# Tuning an antibody against a tetratricopeptide repeat protein

The target is a bacterial tetratricopeptide repeat protein.

Target sequence: MKEGDSAFEKDFFNSALKHYEYAEDLIPNPHTDWEIALHVYVALGDCYFNLENYESANYCYNRALLCPDGIGCGYVWLGLGESLYELNRLEEAKDALMRAYILEGEDIFEDEKYFDIIKEVI

Starting antibody Fv, numbered sequentially along each chain: VH: QVQLVQSGAEVKKPGASVKVSCKAFGYTFTKYLIHWVRQAPGQGLEWVGWIFANNGVTNYAQKFQGRVTMTRDTSISTAYMELSRLRSDDTAVYYCARLDKRRWYLDIWGQGTMVTVSS VL: DIQMTQSPSSVSASVGDRVTIACRASESINNFLNWYQQRPGKAPQLLIYAASNLQSGVPSRFSGSGSGTDFTLTINSLQPEDFATYYCQQSYLLPYTFGGGTKLEIK

Folding the sequences together gives this model.
Amino acid sequence: MKEGDSAFEKDFFNSALKHYEYAEDLIPNPHTDWEIALHVYVALGDCYFNLENYESANYCYNRALLCPDGIGCGYVWLGLGESLYELNRLEEAKDALMRAYILEGEDIFEDEKYFDIIKEVI
Amino acid sequence: QVQLVQSGAEVKKPGASVKVSCKAFGYTFTKYLIHWVRQAPGQGLEWVGWIFANNGVTNYAQKFQGRVTMTRDTSISTAYMELSRLRSDDTAVYYCARLDKRRWYLDIWGQGTMVTVSS
Amino acid sequence: DIQMTQSPSSVSASVGDRVTIACRASESINNFLNWYQQRPGKAPQLLIYAASNLQSGVPSRFSGSGSGTDFTLTINSLQPEDFATYYCQQSYLLPYTFGGGTKLEIK
């Protein structure tokens, strides 16, 4: 993997981050009362996650859980669980990843390392 | 109609084991978790553990580790909880309950099974 | 484990009264707090999920509020059928622990 490819990827996510931060500012307060906020916080979480800012990713996915129907969205639990894993908060990560699994099954997991930590209880 | 029906009351001596059954009706058993919750006479609710009916994965409260076993038989849509090395403070009503996986609350409860442990 | 503390442990009230029951978590559980009602000899039944969402079929005199560690169940204009025991339960992290219960008795 070339260092130049990594730099292009970071530029992409930084640009996407600015776009979604602008979208967040347009949502009436309290932000989490609105259905569209779920999509915005997932997108922000994804941006921060790919930039390896796991603290900010964790925050955004937690905001998504507060949105209407957010607690029923397997992708939100997956993102939360992955960010918790990278923060070394393993017991919380196992809980979140297990919920993602219960909601969507094994196929939601793209990176096997996140599925592996719940595999020992499956 | 969605319901959980549990086995009847049991009287046991200290040191014995008990196995309580919980049969599911009216929904796809294998898509849900079954939680077990107990309530000692005059006391509050205490979580014992859960089983995912799909694949048999379990999680037990640390207090019950080594004494509780949860299983299921998907062919008859039935979950089981077995508690071993019984002691008098295990006397309780044992409930099974289905977890709503979209909203994470216990939406359907069995009628309860009284387990009495006395000499 | 996340400890859930309810207060008061019991309350005496009359039909028509307003009652407030408190639930405190030992650490933040965001809004993952459920309220159950248990009538004597019966299994618990869900009233409120995710701190403030009324379950279908539950009368509007029931309401819930709070987030983080401090939560409240409020019953406006008590009815005879409301005299029961109420439990909070966190669904944030296993084990899903319950509060000690609040027994609501007729005065």

Every structure and outcome here comes from computational prediction rather than measurement.

## Design 1: heavy-chain Y105K

Heavy-chain Y105K leaves predicted affinity essentially unchanged. Neither tyrosine nor lysine at this CDR-H3 position keeps a steady hold on the target. Nearby, heavy-chain Lys101 gains a hydrogen bond to the backbone of target Ile102, and heavy-chain Arg103 forms a salt bridge with target Asp69. These bring no net benefit, so the starting antibody remains the running best.

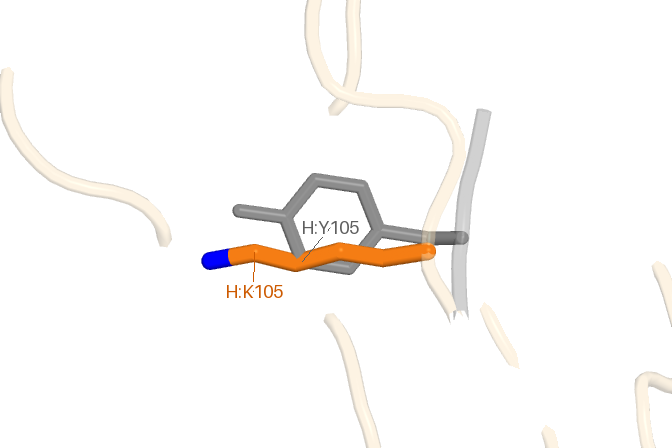
Heavy-chain Y105K, with the old side chain gray and the new one orange; target residues, blue in close-ups, are too distant to appear here. The close-ups each come from a single predicted structure, whose polar contacts are dashed; the description keeps to bonds found in a majority of the models.

## Design 2: heavy-chain R102L and W104D

Combining heavy-chain R102L and W104D gives a design that ranks far worse. In the running best, these CDR-H3 residues both hydrogen-bond to the target's backbone, Arg102 at Gly72 and Trp104 at Ile71. The tryptophan also nestles against target Ile71, Trp77, Arg99, Ile102 and Leu103.

The mutant cannot be placed reliably on the target. A small, charged aspartate probably suits that largely hydrophobic patch poorly, although this design cannot separate the two mutations.

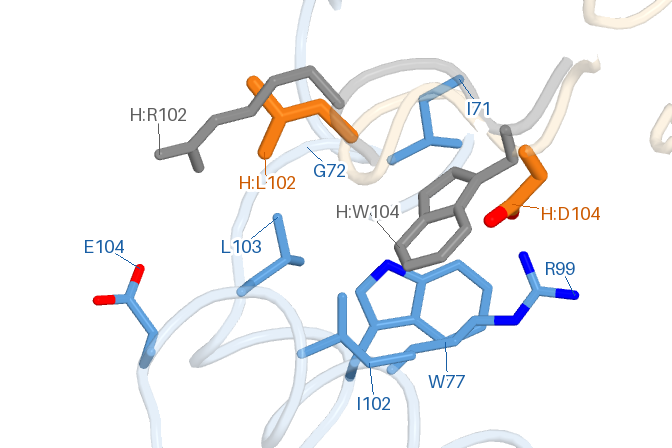
Heavy-chain R102L and W104D laid onto the earlier pose, near target Ile71, Gly72, Trp77, Arg99 and Leu103.

## Design 3: light-chain F32L

With light-chain F32L, predicted affinity increases sharply. Phenylalanine at this CDR-L1 position rests against target Leu65, Ile71 and Trp77, while leucine keeps the latter two. Light-chain Asn30 now contacts target Leu65 and hydrogen-bonds to the backbone of target Asn62, and light-chain Asn31 bonds to the Leu65 backbone.

The smaller, still hydrophobic side chain may let the loop settle closer. That apparently outweighs losing the bond from heavy-chain Asn55 to target Tyr101 and the contact from heavy-chain Lys101 to target Leu103. This becomes the running best.

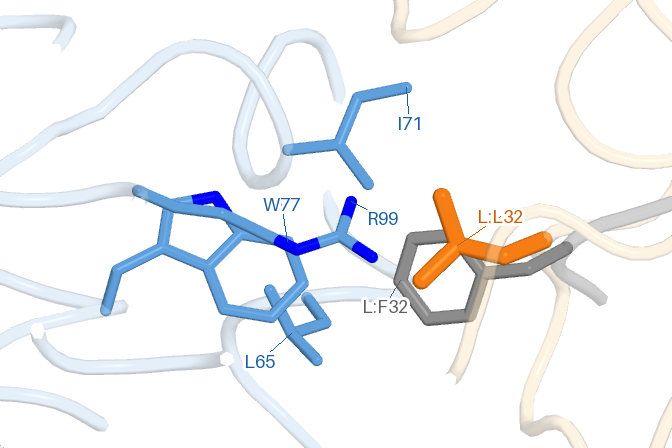
Light-chain F32L beside target Leu65, Ile71, Trp77 and Arg99.

## Design 4: heavy-chain W104Y

Heavy-chain W104Y ranks worse than the running best. Tyrosine lies against target Ile71, Trp77 and Arg99, but lacks tryptophan's contacts with Ile102 and Leu103 and its hydrogen bond to the Ile71 backbone. The larger indole, with its NH donor, seems better shaped to span this patch. Gains elsewhere, including heavy-chain Phe52 meeting target Ile102, do not compensate, and tryptophan stays.

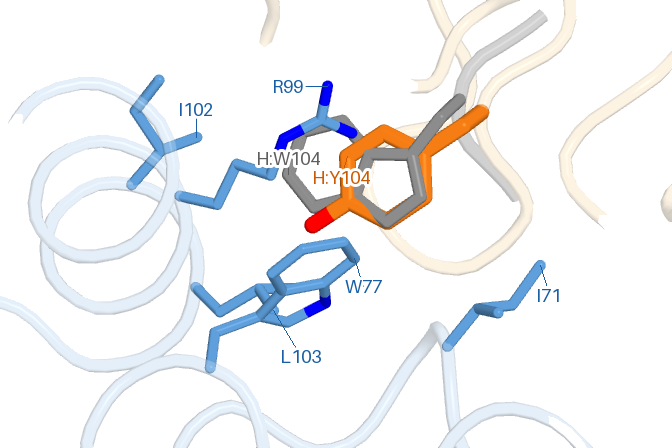
Heavy-chain W104Y among target Ile71, Trp77, Arg99, Ile102 and Leu103.

## Design 5: light-chain Y96A

When light-chain Y96A is introduced, predicted affinity decreases. This CDR-L3 tyrosine hydrogen-bonds to target Arg99, whereas alanine makes no lasting contact. Light-chain Asn30 and Asn31 also lose their hold on target Leu65, so the cost may reflect a wider shift of the light chain as well as the missing bond. The mutation is dropped.

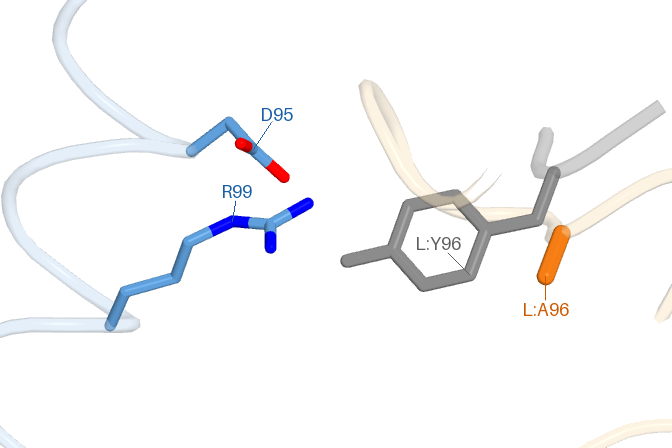
Light-chain Y96A near target Asp95 and Arg99.

## Design 6: heavy-chain R102L

On its own, heavy-chain R102L ranks level with the running best and is not kept. Leucine preserves the backbone-to-backbone hydrogen bond with target Gly72, while giving up arginine's additional bond to that residue and its contact with target Leu103. The arginine side chain therefore looks dispensable, which points to W104D as the likelier problem in design 2.

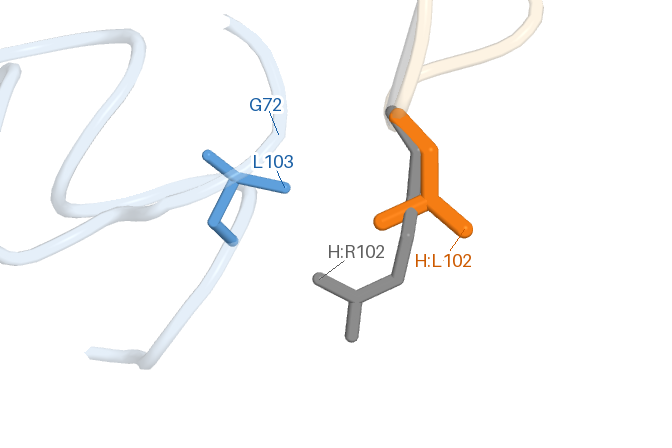
Heavy-chain R102L next to target Gly72 and Leu103.

## Design 7: heavy-chain K101Y and light-chain Y96S

Pairing heavy-chain K101Y with light-chain Y96S makes little difference to predicted affinity, and the running best stands. The new CDR-H3 tyrosine touches target Ile102 as lysine does, while serine loses the bond to target Arg99. Hydrogen bonds from heavy-chain Arg102 to target Gly72 and from light-chain Asn31 to target Leu65 also disappear. The contacts do not explain why these losses are tolerated.

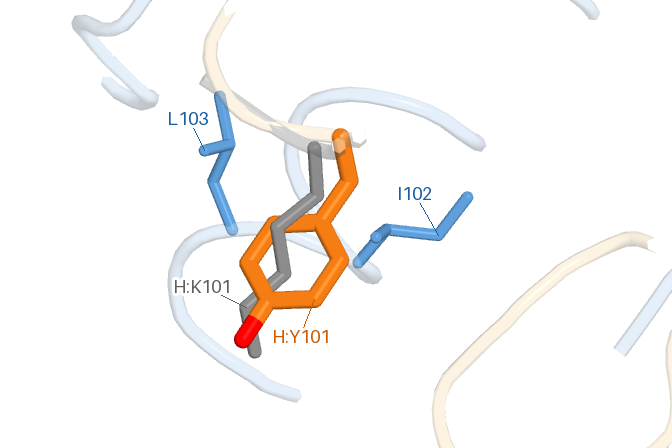
Heavy-chain K101Y beside target Ile102 and Leu103.

## Design 8: heavy-chain F52Y and R102Y

Heavy-chain F52Y and R102Y together increase predicted affinity, and both enter the running best. In CDR-H2, Phe52 only grazes target Tyr101, and its replacement brushes Tyr101 and Ile102. Heavy-chain Tyr102 keeps the backbone-to-backbone bond with target Gly72 and the contact with target Leu103, trading arginine's extra hydrogen bond for packing against Gly72.

Glycine leaves the backbone exposed, which can suit a flat aromatic ring. That is a plausible source of the gain, but neither mutation is tested alone.

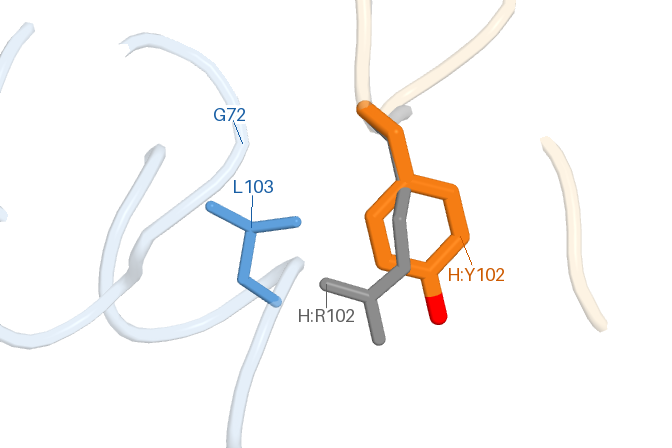
Heavy-chain R102Y alongside target Gly72 and Leu103.

## Design 9: heavy-chain L33D and light-chain L93I

The design carrying heavy-chain L33D and light-chain L93I ranks far worse and is discarded. Beforehand, Leu33 in CDR-H1 contacts target Ile102, and Leu93 in CDR-L3 lies against target Glu92 and Asp95. Afterwards, the predicted arrangement is too uncertain to read. Placing a charge against isoleucine is probably costly, but the differently branched side chain at light-chain position 93 could also contribute.

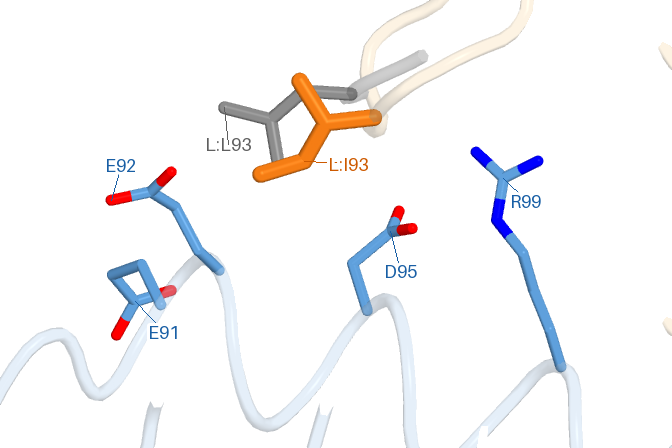
Light-chain L93I laid onto the earlier pose, with target Glu91, Glu92, Asp95 and Arg99.

## Design 10: heavy-chain Y105K

Heavy-chain Y105K returns on the current background, and this time it ranks better, becoming the running best. The position still has no steady contact with the target. However, heavy-chain Tyr52 now packs against target Ile102, and heavy-chain Lys101 hydrogen-bonds to that residue's backbone, while light-chain Tyr96 loses its bond to target Arg99.

The benefit appears indirect, perhaps through the shape of CDR-H3. Comparison with design 1 suggests that it depends on mutations acquired in between.

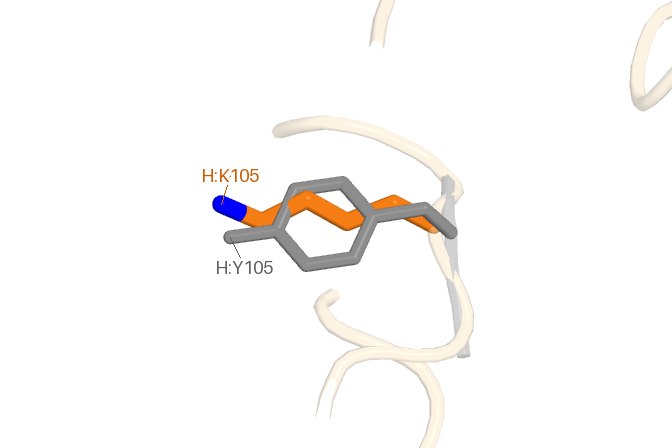
Heavy-chain Y105K, with no target residue near enough to draw.

## Design 11: light-chain Y92K

Light-chain Y92K decreases predicted affinity and is not carried forward. This CDR-L3 position keeps its backbone hydrogen bond to target Arg99 but loses the tyrosine's bond to target Asn62. Flexible lysine is probably a poor substitute for a hydroxyl held on a rigid ring, and its positive charge may be unwelcome near Arg99.

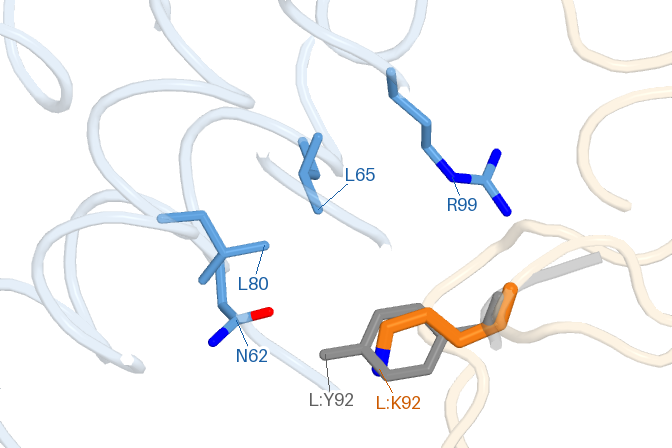
Light-chain Y92K with target Asn62, Leu65, Leu80 and Arg99.

## Design 12: heavy-chain W104V and light-chain S91D

With heavy-chain W104V and light-chain S91D, predicted affinity decreases steeply, leaving the running best unchanged. The tryptophan had contacted target Ile71, Trp77, Arg99 and Leu103, and the CDR-L3 serine had bonded to Arg99 through its own backbone. No dependable arrangement emerges for the mutant. Valine is probably too small to cover the patch, though the aspartate's share of the damage is unknown.

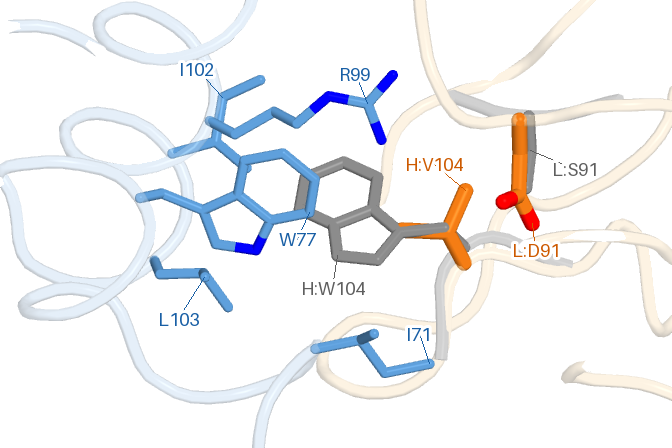
Heavy-chain W104V and light-chain S91D laid onto the earlier pose, with target Ile71, Trp77, Arg99, Ile102 and Leu103.

## Design 13: light-chain Y92L

Light-chain Y92L ranks far worse, so tyrosine stays. Leucine retains the backbone bond to target Arg99 and adds contact with target Trp77, but like lysine it loses the bond to target Asn62. That shared loss suggests the bond matters, although the contacts leave leucine's larger penalty unexplained.

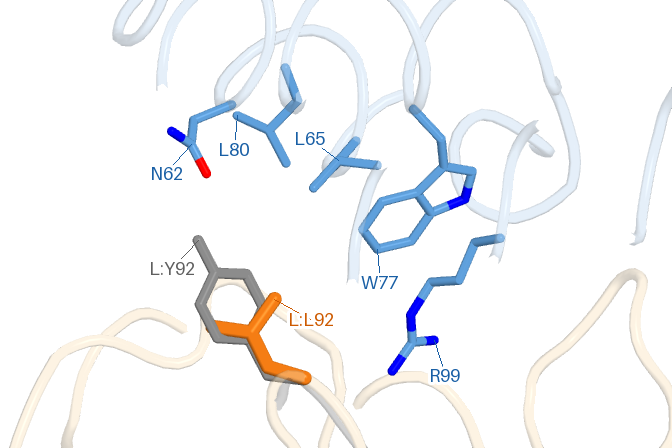
Light-chain Y92L among target Asn62, Leu65, Trp77, Leu80 and Arg99.

## Design 14: heavy-chain W104Q

Heavy-chain W104Q brings a large decrease in predicted affinity and is set aside. Glutamine touches target Ile71 and hydrogen-bonds to target Arg99, but loses the bond to the Ile71 backbone and the packing against Trp77, Arg99 and Leu103. Heavy-chain Tyr102 and light-chain Asn30 also lose contacts. A new polar bond apparently cannot replace the broad aromatic surface.

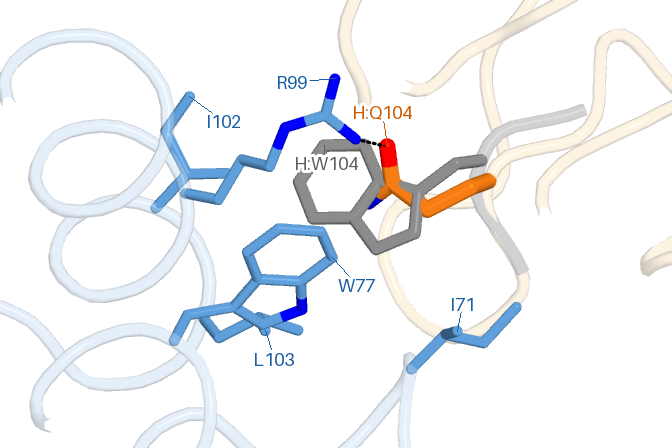
Heavy-chain W104Q with target Ile71, Trp77, Arg99, Ile102 and Leu103.

## The final antibody and what the predictions favor

Design 10 is the overall best and ranks far better than the start. It carries light-chain F32L and heavy-chain F52Y, R102Y and Y105K.

Final sequence: VH: QVQLVQSGAEVKKPGASVKVSCKAFGYTFTKYLIHWVRQAPGQGLEWVGWIYANNGVTNYAQKFQGRVTMTRDTSISTAYMELSRLRSDDTAVYYCARLDKYRWKLDIWGQGTMVTVSS VL: DIQMTQSPSSVSASVGDRVTIACRASESINNLLNWYQQRPGKAPQLLIYAASNLQSGVPSRFSGSGSGTDFTLTINSLQPEDFATYYCQQSYLLPYTFGGGTKLEIK

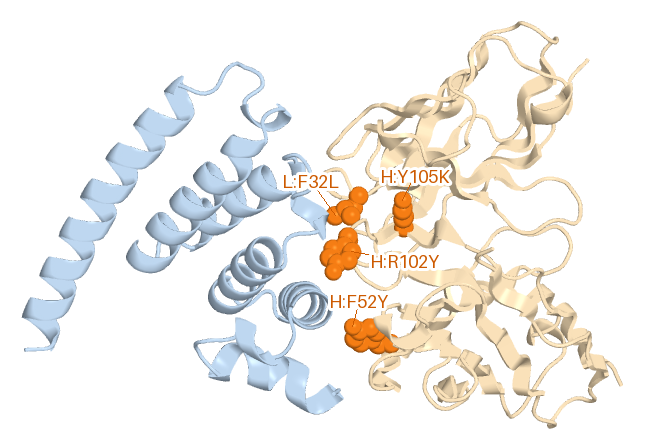
The final complex, with the target pale blue, the antibody pale orange and the mutated side chains as orange spheres.

The predictions favor hydrophobic coverage of target Ile71, Trp77, Ile102 and Leu103, supported by hydrogen bonds to Asn62, Gly72 and Arg99. Heavy-chain position 104 does best with tryptophan, light-chain position 92 with a tyrosine that reaches target Asn62, and light-chain position 32 with leucine rather than phenylalanine.

In the heavy chain, tyrosines at 52 and 102 help as a pair, and lysine at 105 helps once the other retained mutations are present. Light-chain Tyr96 is safer kept, although its hydrogen bond does not appear essential.

The predictions argue against shrinking heavy-chain Trp104 or replacing light-chain Tyr92 with lysine or leucine. Aspartate beside the target's hydrophobic patch also looks best avoided, though that evidence comes only from paired mutations.